Interviewer: A proline sits in a helix at this site, among hydrophobic side chains and lysines. The target is a Bacteroidota N-alpha-acetyltransferase 60, possibly just one domain.

Target: MISIKELNKDNLDGFIQYLTIHLSENGQNETALFQPLSKQQSTLSNEWKAKFEDGMNKKNDEIGWRKVWVAVNEESNIVGHIDIRSQNQLNTEHRVLLGMGVDSNFRNLKIGHKLLEFIINYCRDNHKISWIDLQVLTNNIPATKLYEKMNFEQLSLTKDMYRIDNISYDYTSMTLNVET

Starting minibinder: MSAREEVREIKEEIKEERGEDAAGVFGQLAAPRVNRKGMSASEVLDSIIEEFGVDSIEDLFDALEKADPADYR

Backbone model:
């Protein structure tokens, strides 16, 4: 059994420890990259802490805001996360950008599905949000299949979007209308 | 050859024989076994075979092909 809790100052340090481990595994053992980052870029946890703190301290109508939830198991360990954040453009308050991850030891427990159900319901209950947008590396098959299962639709495919450690990666944009 | 290199070769074999979805599921299951538990490639296979409740590598490949990659996100 897992519970979903909002991230705040009291649990931020635990979240950063979880995220540091998650990012250190980015692309290892021929898994698809979860983030479009090199191995060196995936180990910079202090910069990630600052980004999350800055976004969490902003109001919902400010460019750069972020809201984060963590999935916690019965042992009080963080086993996954999901966040929504500003599109960082004027006049886009009706759209949010989604990010998520699940601890590699817990990926067979449908935690990703539970986190997505939670955030979709949260956004539906918020009458100011109409769309949930995301980007995913096209070769991240488990992630793209989950988003499709949750009725996200592809908006675009950008070929050769990233070159990371001399490897080319395509990038898929997807969206969900939460008013329907 | 390191455990990581052997797991990579197994994943490529799964991709060639059963497709990208099956390879994706295998990759998600294999990674923590190597990264956190330090398993050899044979231990990874045995552990995943046990998790699926099957009896052979071929039965594992069949199970991976039937698995829904979305469940392993």
């Amino acid at each position: 059994m897992i519970s979903i809790k909002e991230l705040n100052k009291d649990n931020l340090d635990g979240f950063i420890q979880y995220l540091t481990i998650h990012l250190s595994e980015n692309g290892q053992n021929e898994t698809a990259l979860f983030q479009p980052l090199s191995k060196q870029q995936s180990t910079l946890s202090n910069e990630w802490k600052a980004k999350f703190e800055d976004g969490m301290n902003k109001k919902n109508d400010e460019i750069g805001w972020r809201k984060v939830w963590v999935a916690v198991n019965e042992e009080s360990n963080i086993v996954g996360h999901i966040d929504i954040r500003s599109q960082n453009q004027l006049n886009t308050e009706h759209r949010v950008l989604l990010g998520m991850g699940v601890d590699s030891n817990f990926r067979n427990l449908k935690i990703g599905h539970k986190l997505l159900e939670f955030i979709i319901n949260y956004c539906r209950d918020n009458h100011k949000i109409s769309w949930i947008d995301l980007q995913v590396l096209t070769n991240n098959i488990p992630a793209t299949k989950l988003y499709e299962k949750m009725n996200f639709e592809q908006l675009s495919l950008t070929k050769d979007m990233y070159r990371i450690d001399n490897i080319s990666y395509d990038y898929t944009s997807m969206t969900l209308n939460v008013e329907t | 050859m390191s455990a990581r290199e052997e797991v990579r070769e197994i994943k490529e074999e799964i991709k060639e024989e059963r497709g990208e979805d099956a390879a994706g599921v295998f990759g998600q299951l294999a990674a923590p076994r190597v990264n956190r538990k330090g398993m050899s490639a044979s231990e990874v296979l045995d552990s995943i075979i046990e998790e699926f409740g099957v009896d052979s590598i071929e039965d594992l490949f069949d199970a991976l092909e039937k698995a829904d990659p979305a469940d392993y996100r």

What kind of evidence do we have?

Designer: Every structure and outcome is computed, with no binding measured.

Interviewer: The binder's Gln28 hydrogen-bonds to target Arg107 and rests on that proline, Pro142. Its Asp71 lies against target Lys110 and salt-bridges Lys149. What does Gln28→His + Asp71→Arg do?

Designer: That variant ranks far lower than the start, with no reliable pose. Arginine between two lysines may be repelled, but histidine could also be responsible.

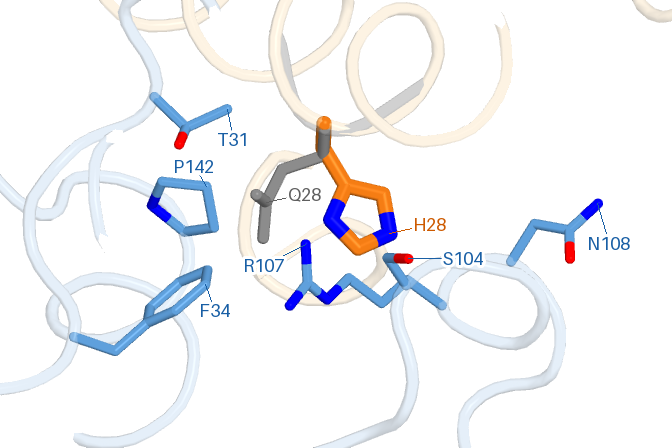
Gln28→His overlaid on the earlier pose near target Arg107 and Pro142, with the old side chain gray, the new orange and target residues blue. Each close-up shows one of several predicted models, with close polar atoms joined by dashes; the text goes by what most predictions agree on, which may be fewer bonds.

Interviewer: Glu51 hydrogen-bonds to target Asn108. Arg73 bonds to target Tyr147 and the Met100 backbone, and touches Pro142, Ala143 and Leu146. How about Glu51→Tyr + Arg73→Gln?

Designer: It ranks higher and becomes the current lead. Tyr51 lies against Asn108, while Gln73 keeps the three hydrophobic contacts and bonds to the Ala143 backbone instead. Either mutation could supply the gain.

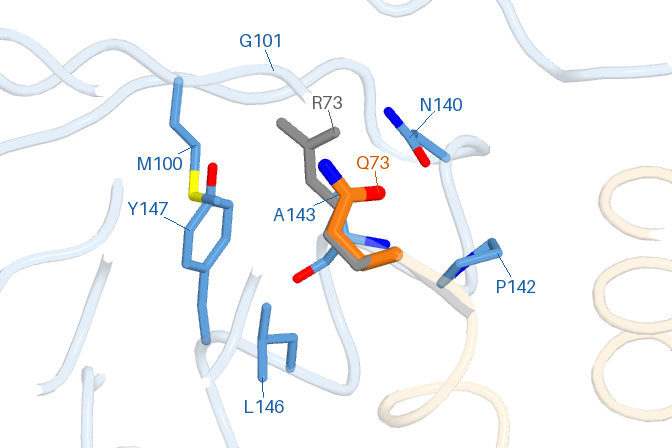
Arg73→Gln among target Met100, Pro142, Ala143, Leu146 and Tyr147.

Interviewer: Binder Asn35 touches and hydrogen-bonds to target Asn29. And Asn35→Asp?

Designer: It ranks about level with the current lead, which stays. The hydrogen bond survives, and the new charge near target Glu25 seems tolerated.

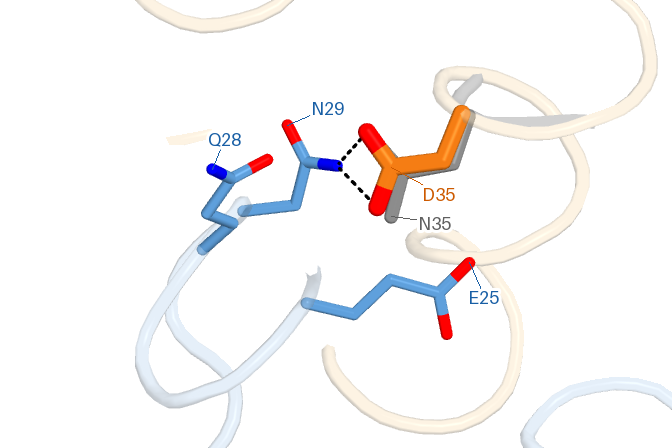
Asn35→Asp beside target Glu25 and Asn29.

Interviewer: Binder Leu29 grazes target Asn108, and Asp71 still pairs with Lys149. What about Leu29→Phe + Asp71→Tyr?

Designer: The variant ranks far lower and has no dependable pose. Either ring might crowd the interface.

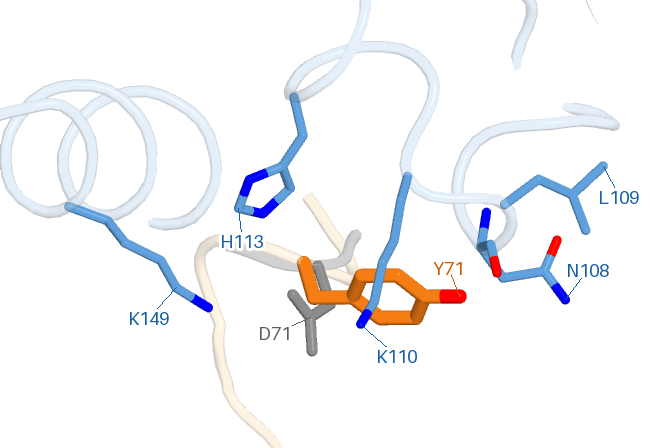
Asp71→Tyr overlaid on the earlier pose near target Lys110, His113 and Lys149.

Interviewer: Gln28 contacts target Arg107 and Pro142, and Tyr72 leans on Asn108. What comes of Gln28→Tyr + Tyr72→Glu?

Designer: A far lower rank, with the placement uncertain. Both rings tried at 28 accompany large drops, suggesting limited room, though neither comes alone.

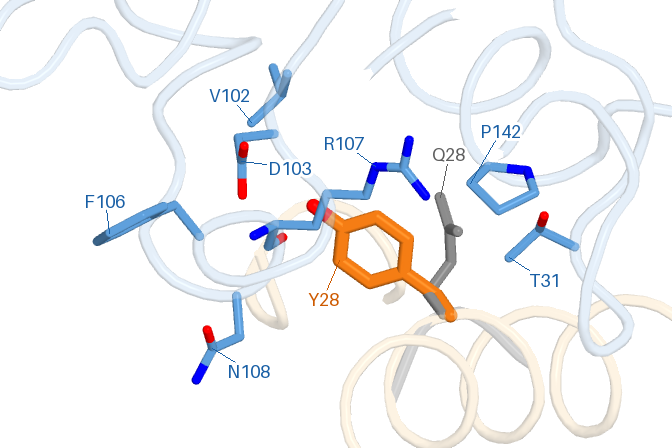
Gln28→Tyr overlaid on the earlier pose near target Arg107, Asn108 and Pro142.

Interviewer: Asp71→Asn removes the charge facing target Lys110 and Lys149. Does that matter?

Designer: The rank is essentially unchanged, and the current lead keeps aspartate. Asn71 still touches Lys110 without the salt bridge, so that bridge looks dispensable.

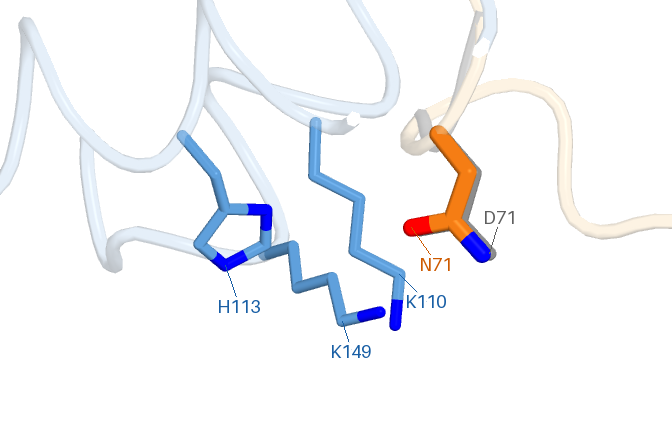
Asp71→Asn near target Lys110, His113 and Lys149.

Interviewer: Arg8 forms a salt bridge with target Glu30, and Asp21 with Lys145. How does Arg8→Gln + Asp21→Tyr fare?

Designer: It ranks far lower, and no convincing complex emerges. Removing two charge pairs at once is a plausible cause, but their shares are unknown.

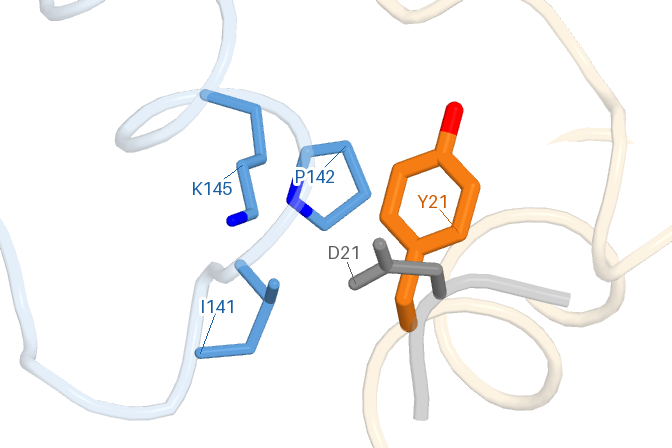
Asp21→Tyr near target Ile141, Pro142 and Lys145.

Interviewer: Gln73 sits against target Pro142, Ala143 and Leu146, with its bond to the backbone. What about Gln73→Glu?

Designer: This ranks lower, although Glu73 keeps those contacts. A charge is probably costlier than an amide to shield from water on this hydrophobic patch.

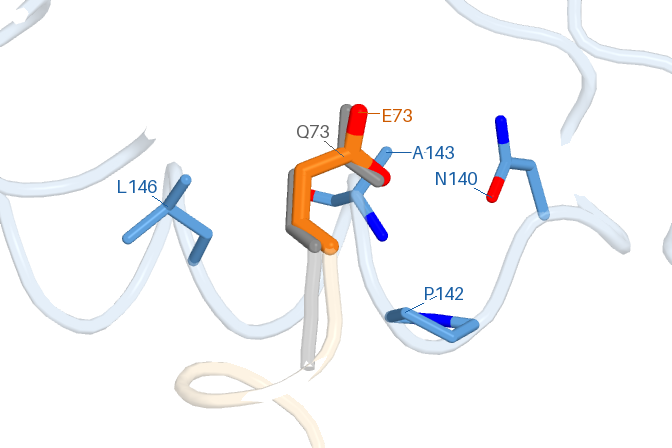
Gln73→Glu against target Pro142, Ala143 and Leu146.

Interviewer: Asp68 salt-bridges target Lys149, and Ala70 nestles against Lys145, Leu146 and Lys149. And Asp68→Leu + Ala70→Glu?

Designer: The variant ranks far lower, without a trustworthy pose. The lost charge pair, the larger side chain at 70, or both could explain it.

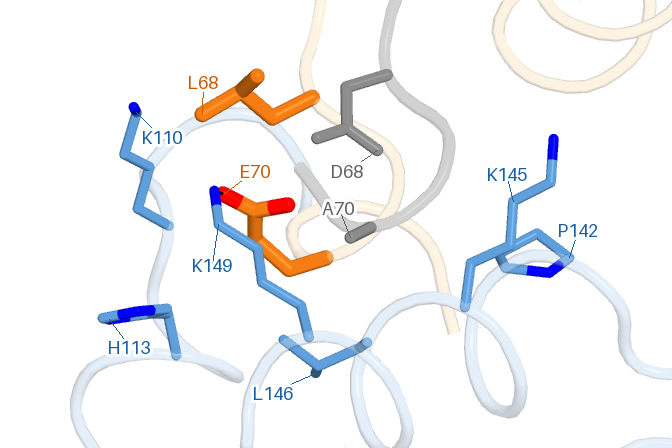
Asp68→Leu + Ala70→Glu near target Lys145, Leu146 and Lys149.

Interviewer: Val7 touches target Glu30, and Pro32 covers Ser104 and Asn105. What happens with Val7→Leu + Pro32→Ala?

Designer: Together they rank lower. Leu7 makes no consistent target contact, while Ala32 keeps both neighbours. The lost touch or a change in helix shape without proline may be why.

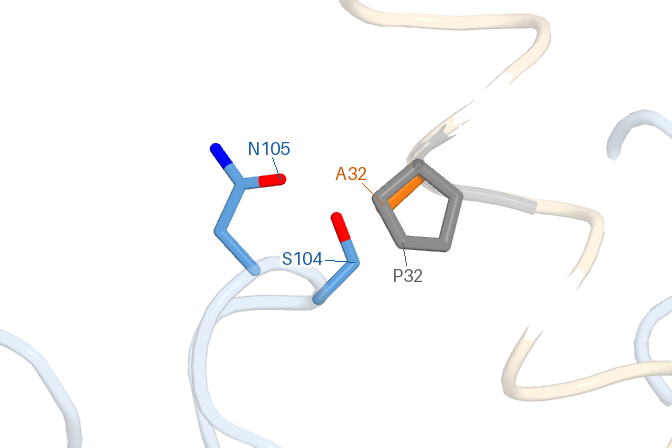
Pro32→Ala beside target Ser104 and Asn105.

Interviewer: Gly24, in the binder's second helix, only brushes target Pro142. What does Gly24→Ala do?

Designer: It ranks far higher and is the new current lead. The added methyl meets both Ile141 and Pro142, probably filling a small hydrophobic gap. Alanine also favors a helix more than glycine does.

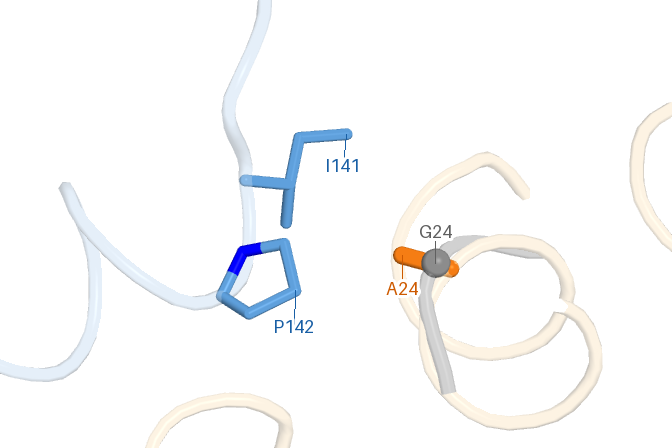
Gly24→Ala beside target Ile141 and Pro142.

Interviewer: Ala70 touches target Lys145, Leu146 and Lys149. How about Ala70→Met by itself?

Designer: That ranks far lower, and the pose is no longer reliable. The space probably fits only a small side chain, consistent with the earlier glutamate variant.

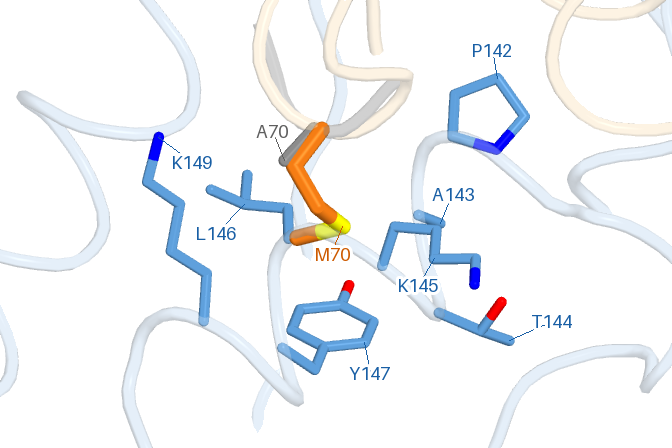
Ala70→Met overlaid on the earlier pose near target Lys145, Leu146 and Lys149.

Interviewer: Arg36 salt-bridges target Glu25 and Asp103 and touches Asn105. And Arg36→Asn?

Designer: The variant ranks far lower. Asn36 hydrogen-bonds to Asn105, but both bridges are gone. This acidic pair seems to need arginine's reach and charge.

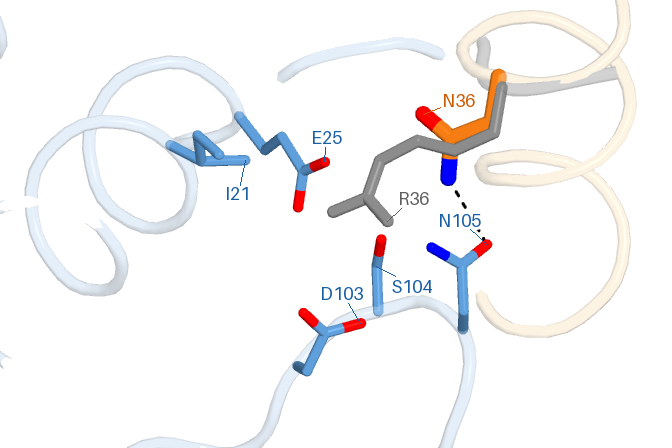
Arg36→Asn near target Glu25, Asp103 and Asn105.

Interviewer: Arg4 now barely reaches target Asn29 and Glu30, while Asp21 pairs with Lys145. What about Arg4→Ile + Asp21→Glu?

Designer: The pair ranks higher, and the current lead takes both. Ile4 rests on Asn29, and the longer Glu21 lies along Lys145 while keeping the bridge. Closer packing at either position may account for it.

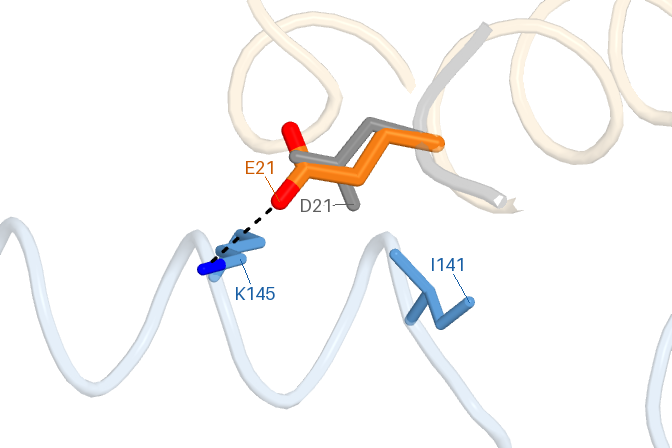
Asp21→Glu beside target Ile141 and Lys145.

Interviewer: Arg36 holds its two bridges and now bonds to target Ser104, and Tyr72 touches Asn108. How does Arg36→Ala + Tyr72→Trp compare?

Designer: It ranks far lower, with no credible pose. Losing arginine was already costly alone, so this says little about tryptophan.

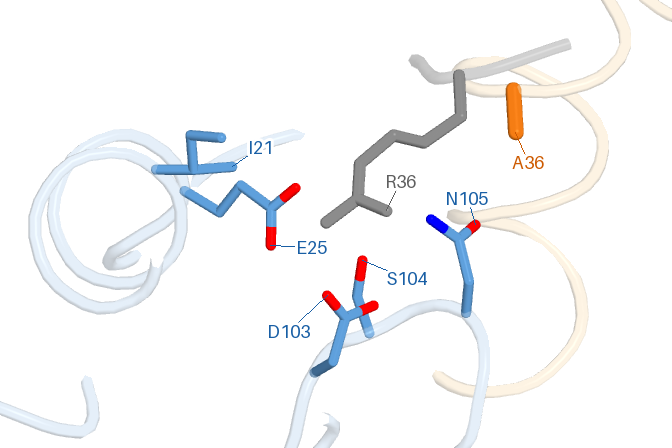
Arg36→Ala near target Glu25, Asp103 and Ser104.

Interviewer: Tyr51 lies against target Asn108. What does the reversion Tyr51→Glu show?

Designer: It ranks lower, even though the hydrogen bond to Asn108 returns. Tyrosine therefore contributes in its own right, probably through its broad contact surface.

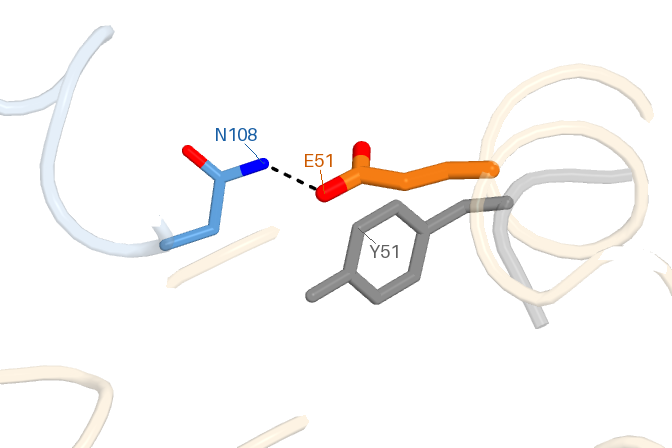
Tyr51→Glu beside target Asn108.

Interviewer: Which design comes out best overall?

Designer: The one carrying Arg4→Ile + Asp21→Glu + Gly24→Ala + Glu51→Tyr + Arg73→Gln. It ranks far higher than the start, with a confidently predicted interface.

Final design: MSAIEEVREIKEEIKEERGEEAAAVFGQLAAPRVNRKGMSASEVLDSIIEYFGVDSIEDLFDALEKADPADYQ

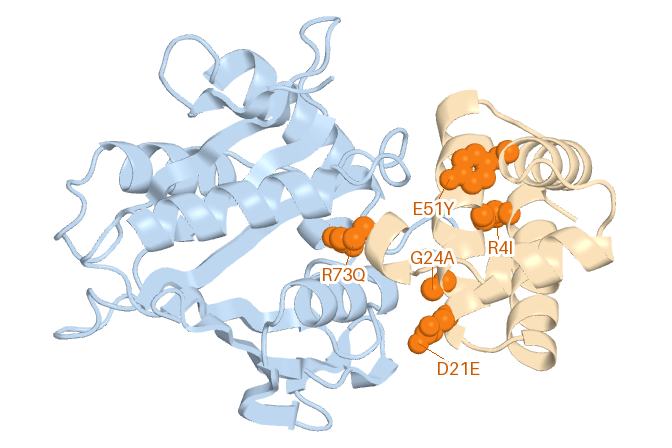
The final complex, with the target pale blue, the binder pale orange and the side chains changed from the start as orange spheres.

Interviewer: So what does this target want from a binder?

Designer: The predictions favor small side chains against its helix: binder Ala24 on target Ile141 and Pro142, and Ala70 on Lys145, Leu146 and Lys149. They also favor Arg36 bridging target Glu25 and Asp103, Tyr51 against Asn108, and neutral glutamine over glutamate at 73.

Support for binder Ile4, Arg8, Glu21, Gln28, Asp68 and Tyr72 is less direct, because those positions change only in pairs. Binder positions 35 and 71 accept either asparagine or aspartate.

The predictions argue against enlarging Ala70, replacing Arg36 with a short neutral residue, or putting an acid at 51 or 73. More tentatively, they disfavor rings at 28 and bulky residues at 71.